Antibody variants against UPF0102 protein COV49_04180

The target is UPF0102 protein COV49_04180 from the Patescibacteria group: MNYRQKVGKFGETLARDYLRRHGYEIIKTNLKVSYKEIDIIACRGRFVVFIEVKTRTSSAYGSADENLDSKKIDNLKKALNHYFYLNDNKLFNQEIDLNYVRIDLIAVDINRRKKIAKIKHYKDVAW

The starting antibody Fv, numbered sequentially along each chain, is: VH: QITLKESGPTLVKPTQTLTLTCTVSGFSLSERYIHWIRQPPGKALEWLGVIWRLGFAHYNAAFMSRLTITKDNSKNQVVLTMNNMDPVDTATYYCARIDGGFRTIAYWGQGTLVTVSS VL: DIQMTQSPSSLSASVGDRVTITCKASQDILVFLAWYQQKPGKAPKLLIYDASRRATGVPDRFSGSGYGTDFTFTISSLQPEDIATYFCQQQWSVPPTFGQGTKLEIK

The two are predicted to dock like this:
């Protein structure tokens, strides 16, 4: 496993721990949905949440969320809409209410010099 | 029953600012997206923008410089503000609710005709 | 923006006739197209979504089909209350865009 893969895996671990501390139940990780891979699928209350994790370890300028690719988020939305169309609004053979589906971003900024990680949770980032 | 109703002025002079209010009932604004859509007389519907469940708004690029959408969940109101009105902005203005995730405009208000003239 | 082109622009038919309206998208929208009915002075009413799925309470005589760029809306047996303008809307890309409509009249 190369450095970028190790960093990405660590960021996803931090994101899952953050979600659990905030009352989310993790349903699945790294799920292929149509032509897109979803980092984390979680639920809380009535919501089924599809989460992208973006991790940075660079001491360079900017944070993980400064390079938000609205095109990537839009493509995820399209992939999910197509998936639910093909599967008759089911996920893992369970019917879901699409009004309570959402897409979130978790930005993980790891500062290697200071040995700290900052987590920002952006809810409902696609429409 | 789910309802949306637009209210506001029906006549606006060129250069003035239009303010329309969408009052909803039968659902919570914290749980649904509200769209604004207009229809010029005899022409196709035009999407103006949407306000998200958490209050962030997104606008059609064609109107972005003149358009603000806000809401007050406790009053069940979504407010459209459109600056620098012109006669070509004469249209019926609708607020609407999306259902089925991100796709289907299932509930529409009755619309309000706004005429922009001297 | 994705342009939606409808044909015909108007149509006259008799009660009981089969009516067909088409909609073309300027780009591939897969199945993500809706059909609306709009009567004069009234708000649009959703009939069909995802190209072929009827909205709740919509009679069986209304149907839709299509994939990609070419879509068809059909009324299998025209009724007097079906006098309206019908239009499509792509549900795929922002901004959502609408066809200009087809005005349907009874002979």
């Amino acid at each position: 496993m190369n450095y970028r893969q190790k960093v990405g895996k660590f960021g996803e671990t931090l994101a899952r721990d953050y979600l659990r501390r905030h009352g989310y139940e993790i349903i699945k990780t790294n799920l292929k949905v149509s032509y897109k891979e979803i980092d984390i699928i979680a639920c809380r209350g009535r919501f089924v949440v599809f989460i992208e994790v973006k991790t940075r370890t660079s001491s360079a300028y900017g944070s993980a969320d400064e390079n938000l690719d609205s095109k990537k988020i839009d493509n995820l939305k399209k992939a999910l809409n197509h998936y639910f169309y093909l599967n008759d609004n089911k996920l893992f053979n369970q019917e879901i209410d699409l009004n309570y589906v959402r897409i979130d971003l978790i930005a993980v900024d790891i500062n290697r010099r200071k040995k700290i990680a900052k987590i920002k949770h952006y809810k409902d980032v696609a429409w | 029953q789910i309802t949306l109703k637009e209210s506001g002025p029906t006549l606006v002079k060129p250069t003035q600012t239009l303010t329309l209010t969408c009052t909803v009932s039968g659902f919570s604004l914290s749980e649904r997206y509200i769209h604004w859509i207009r229809q010029p007389p005899g022409k196709a519907l035009e999407w103006l923008g949407v306000i998200w469940r958490l209050g962030f708004a997104h606008y059609n690029a064609a109107f972005m410089s003149r358009l603000t959408i806000t809401k007050d969940n406790s009053k069940n109101q979504v407010v459209l503000t459109m600056n620098n009105m012109d006669p070509v902005d004469t249209a019926t203005y609708y607020c609407a609710r999306i259902d089925g995730g991100f796709r289907t405009i299932a509930y529409w208000g009755q619309g309000t005709l706004v005429t922009v003239s001297s | 923006d994705i342009q939606m082109t409808q044909s015909p622009s108007s149509l006259s038919a008799s009660v009981g006739d089969r009516v067909t309206i088409t909609c073309k998208a300027s780009q591939d929208i897969l199945v993500f197209l809706a059909w609306y009915q709009q009567k004069p002075g009234k708000a649009p009413k959703l009939l069909i979504y995802d190209a072929s799925r009827r909205a709740t309470g919509v009679p069986d005589r209304f149907s839709g089909s299509g994939y990609g760029t070419d879509f068809t809306f059909t009324i299998s047996s025209l009724q007097p209350e079906d006098i309206a303008t019908y239009f499509c809307q792509q549900q795929w890309s922002v901004p959502p865009t609408f066809g200009q409509g087809t005005k349907l009249e009874i002979k």

All structures and binding changes described here are computational predictions, not observations.

What does heavy-chain R103L do in CDR-H3? The design ranks lower than the start and is dropped. Arginine rests against target N81, while the leucine variant cannot be placed reliably. The site may prefer a long, polar side chain.

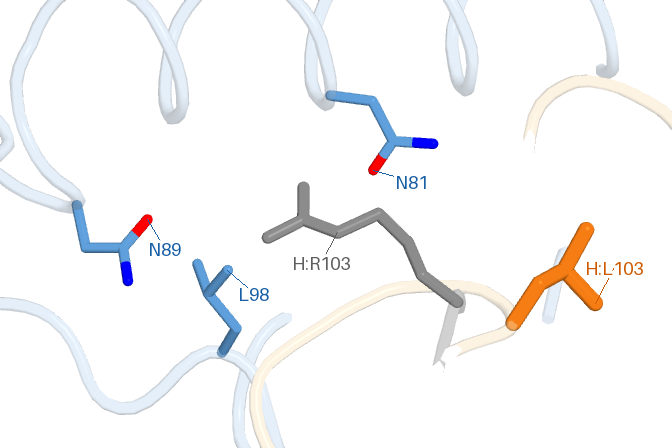
Heavy-chain R103L, with the old side chain gray, the new one orange, and target N81, N89 and L98 blue. The close-ups each come from a single predicted structure, whose polar contacts are dashed; the text counts only contacts that most of the models share.

How does light-chain V31L/D50F, spanning CDR-L1 and CDR-L2, compare with the start? It is expected to reduce affinity greatly. Both original residues touch target Y85, and the variant's pose is uncertain. Two larger side chains might crowd that tyrosine, but neither replacement can be blamed alone.

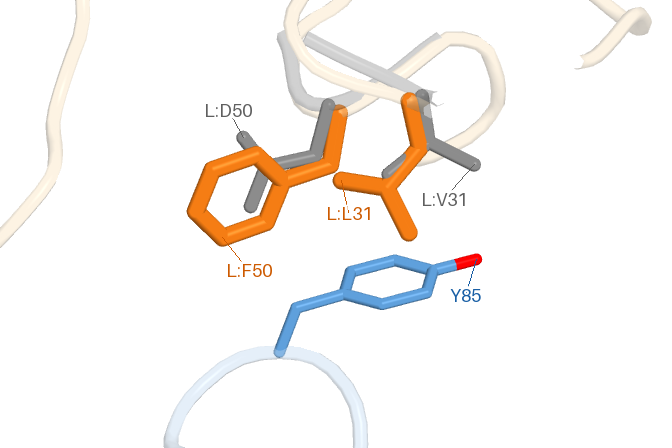
Light-chain V31L/D50F laid onto the earlier design's pose, beside target Y85.

What about light-chain D50P? The ranking hardly moves, so the start stays. Proline lies against target Y85 as aspartate does, suggesting that the negative charge is dispensable. Elsewhere, heavy-chain F102 loses contact with target K77.

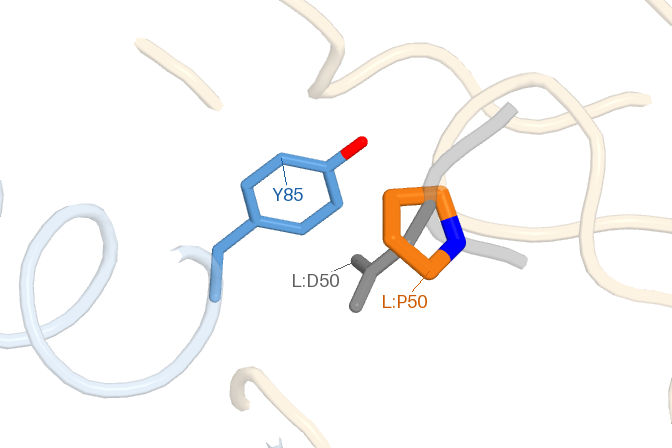
Light-chain D50P beside target Y85.

What follows from heavy-chain F56D/I98V, in CDR-H2 and CDR-H3? This design ranks higher and becomes the best design so far. Neither phenylalanine nor aspartate at position 56 holds a steady target contact, and both isoleucine and valine at 98 only graze target N99. The contacts do not explain the gain, and the two replacements go forward with their contributions unresolved.

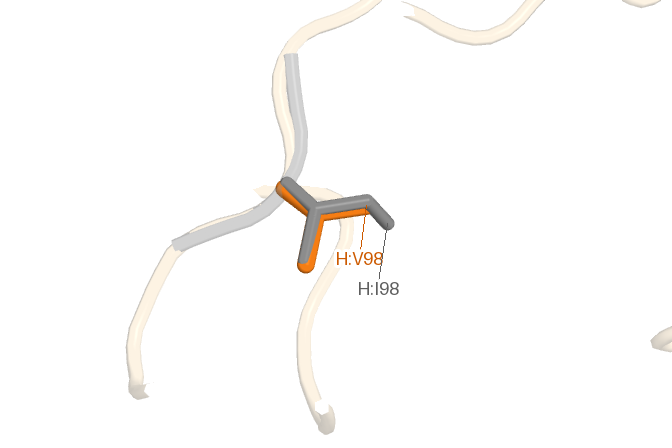
Heavy-chain I98V, with no target residue close enough to draw.

Does adding light-chain V94I in CDR-L3 matter? It ranks about level with the best design so far and is not kept. Both branched side chains meet target W127, so the extra carbon seems to add little, although heavy-chain R53 gains contact with target F47.

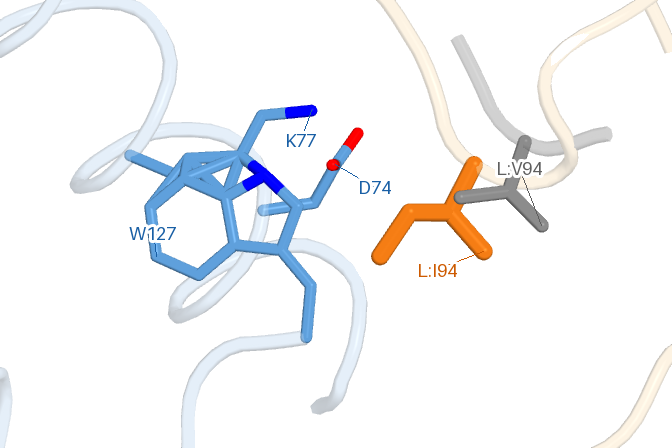
Light-chain V94I with target D74, K77 and W127.

How does light-chain L30Y fare in CDR-L1? Expected affinity is essentially unchanged, and leucine stays. Either residue leans on H82 in a target helix, which appears to accept an aliphatic or an aromatic partner.

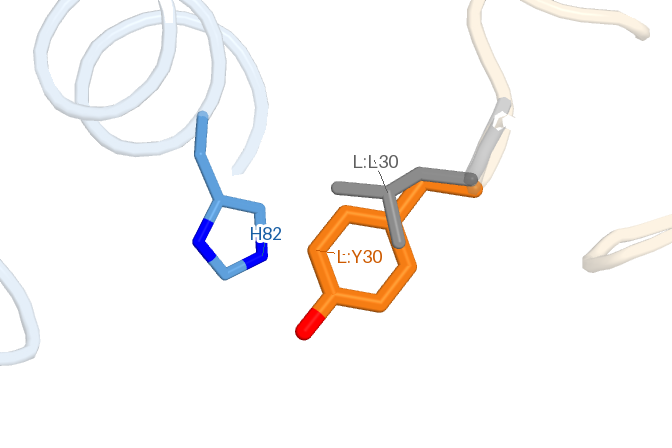
Light-chain L30Y beside target H82.

What happens with light-chain D50I in CDR-L2? It is expected to enhance affinity and is carried forward. Isoleucine keeps the contact with target Y85, and its branched hydrocarbon plausibly suits the ring better than charged aspartate or compact proline.

Changes in CDR-H3 may also contribute. Heavy-chain V98 now reaches target W127, and heavy-chain F102 trades target K77 and I103 for F84 and Y85. The backbone hydrogen bond between heavy-chain G101 and target L98 is lost.

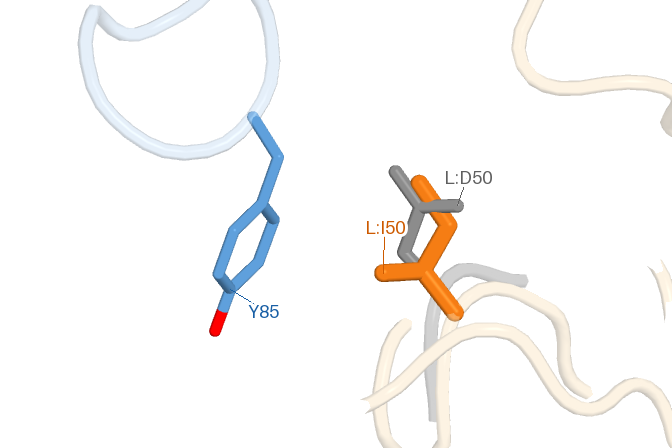
Light-chain D50I beside target Y85.

Where does heavy-chain W52G, in CDR-H2, place the design? It ranks higher, making this the best design so far. Tryptophan presses against target D124 and V125, whereas glycine has no lasting contact. Target W127 gains heavy-chain H58 as a partner and loses heavy-chain V98 and R103 and light-chain P96. Removing the bulky ring may let the neighboring residues settle more comfortably against the target's C-terminus.

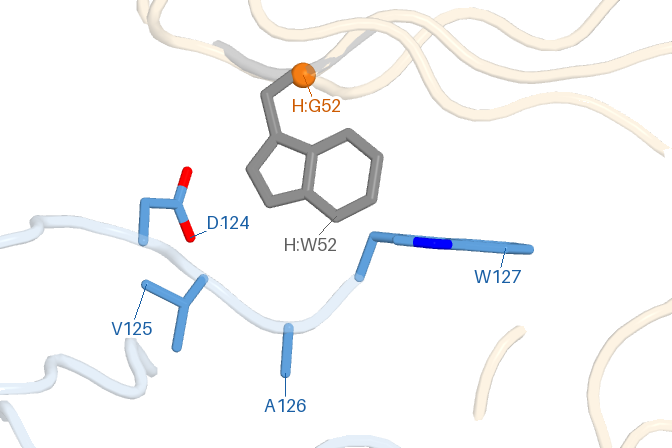
Heavy-chain W52G with target D124, V125, A126 and W127.

What is the effect of heavy-chain G101A in CDR-H3? The design ranks about the same, so glycine remains. Alanine sits against target L98, where glycine only brushes L98 and N99. Meanwhile, packing disappears between heavy-chain Y33 and target D124 and between heavy-chain F102 and target N89, perhaps offsetting the added methyl group.

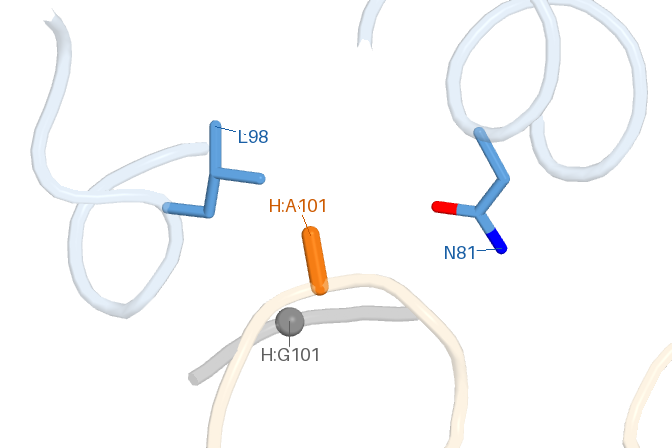
Heavy-chain G101A with target N81 and L98.

How does heavy-chain Y33M in CDR-H1 compare? It leaves expected affinity about where it is and is not adopted. Tyrosine contacts target D124 and W127 and forms hydrogen bonds to D124 and the A126 backbone. Methionine retains only the W127 contact, while light-chain F32 picks up target Y85. Nonpolar packing may count for more here than the hydrogen bonds.

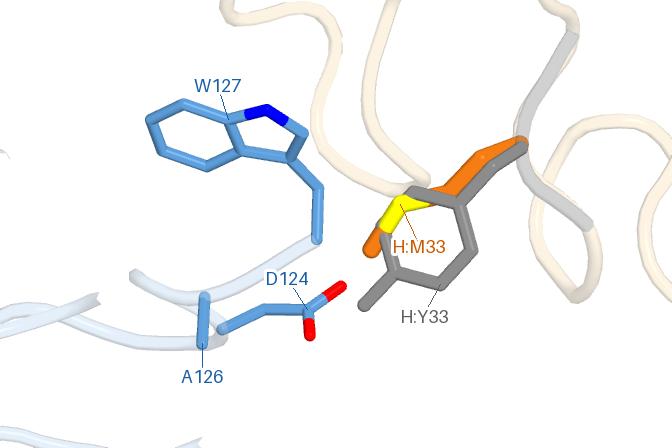
Heavy-chain Y33M with target D124, A126 and W127.

What does heavy-chain F102T do in CDR-H3? It ranks far lower than the best design so far. Phenylalanine nestles among target N81, F84, Y85, N89 and L98, and threonine holds none of them steadily. A small polar residue probably cannot fill this partly aromatic pocket.

The heavy chain also loses Y33 packing with target D124, the D99 hydrogen bond to target N99, and the R103 salt bridge to target D74. New contacts from heavy-chain R103 to target L98 and from light-chain F32 to target Y85 apparently do not compensate.

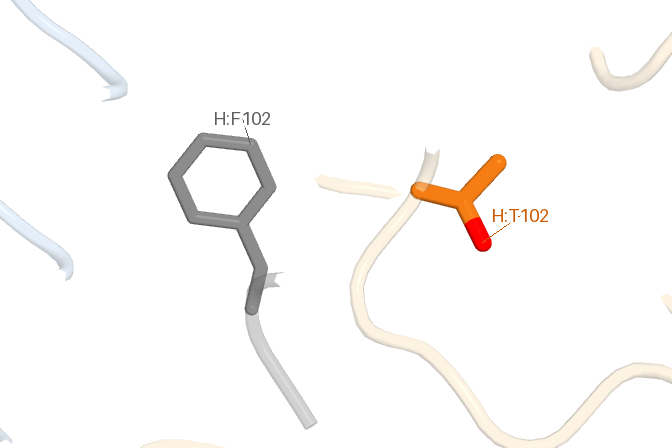
Heavy-chain F102T, with the old binder laid onto the new pose and no target residue close enough to draw.

And heavy-chain Y33F? The ranking is much the same, and tyrosine is retained. Without the hydroxyl, phenylalanine gives up both hydrogen bonds and the packing with target D124, but still meets target W127. Light-chain P96 also reaches that tryptophan, and the backbone of light-chain V94 gains a hydrogen bond to target D74. As with methionine, covering target W127 seems sufficient.

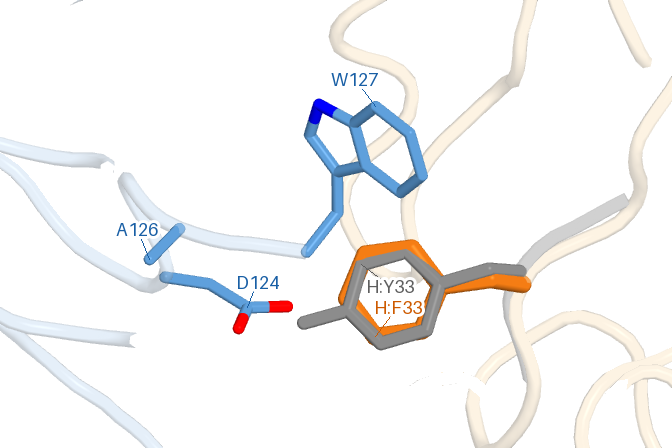
Heavy-chain Y33F with target D124, A126 and W127.

What comes of heavy-chain D56N in CDR-H2? No appreciable affinity change is expected, so aspartate stays. It only skims target D124, whereas neutral asparagine forms a hydrogen bond to that residue's backbone. Light-chain W92 gains contact with target H82 and the light-chain V94 backbone bonds to target D74, but heavy-chain Y33 stops packing against target D124. The new hydrogen bonds may do little more than replace bonds to water.

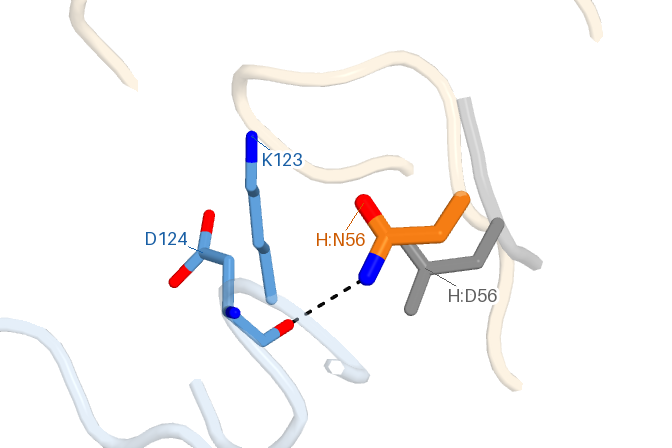
Heavy-chain D56N with target K123 and D124.

Does light-chain I50L make a difference? The two designs rank about equally, and isoleucine remains. Leucine branches farther from the backbone and touches target Y85 more lightly. Light-chain W92 again gains target H82, and the light-chain V94 backbone again bonds to target D74. Either aliphatic shape appears acceptable.

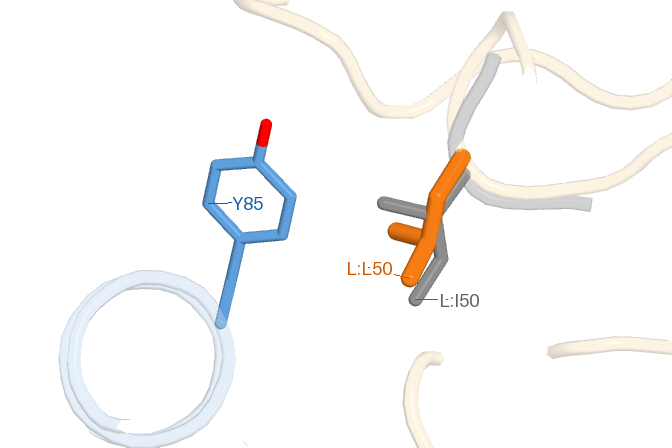
Light-chain I50L beside target Y85.

How does light-chain R53I fare in CDR-L2? It is expected to reduce affinity sharply and is discarded. Arginine makes only glancing contact with target Y85, D88 and N89, and isoleucine makes no steady contact. Yet the pose shifts, and the heavy chain loses the E31 salt bridge to target R46, Y33 packing with target D124, and the D99 hydrogen bond to target N99. A positive charge near target D88 may help orient the antibody, though the local contacts alone do not explain so large a drop.

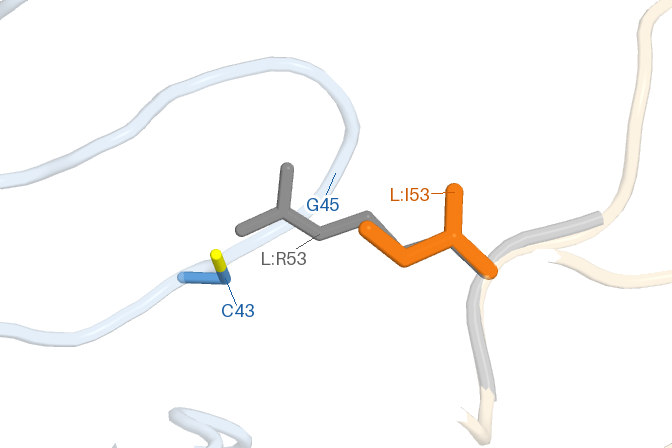
Light-chain R53I, with the old binder laid onto the new pose and target C43 and G45 drawn.

The best design overall combines heavy-chain W52G/F56D/I98V with light-chain D50I. It ranks far higher than the start, and its interface is predicted with confidence.

Its sequence is: VH: QITLKESGPTLVKPTQTLTLTCTVSGFSLSERYIHWIRQPPGKALEWLGVIGRLGDAHYNAAFMSRLTITKDNSKNQVVLTMNNMDPVDTATYYCARVDGGFRTIAYWGQGTLVTVSS VL: DIQMTQSPSSLSASVGDRVTITCKASQDILVFLAWYQQKPGKAPKLLIYIASRRATGVPDRFSGSGYGTDFTFTISSLQPEDIATYFCQQQWSVPPTFGQGTKLEIK

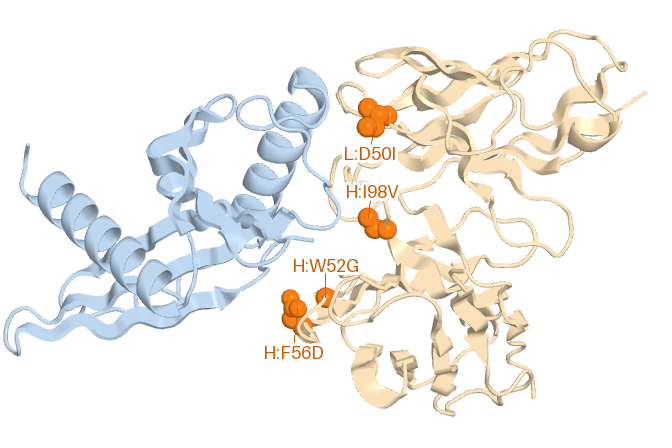
The final complex, with the target pale blue, the binder pale orange, and side chains that differ from the start as orange spheres.

Against this target, the predictions favor a large aromatic residue at heavy-chain 102, facing target F84, Y85 and L98, and isoleucine or leucine at light-chain 50, beside target Y85. They favor arginine at light-chain 53, near target D88, and at heavy-chain 103, which pairs with target D74 in the final model. Target W127 is surrounded by largely aromatic and nonpolar partners, with tyrosine, phenylalanine or methionine tolerated at heavy-chain 33 and valine or isoleucine at light-chain 94.

Glycine is preferred to tryptophan at heavy-chain 52, and heavy-chain F56D/I98V is favored as a pair. The changes predicted to be worth avoiding are a small polar residue at heavy-chain 102, an aliphatic replacement for either of those two arginines, and the combined bulk of light-chain V31L/D50F.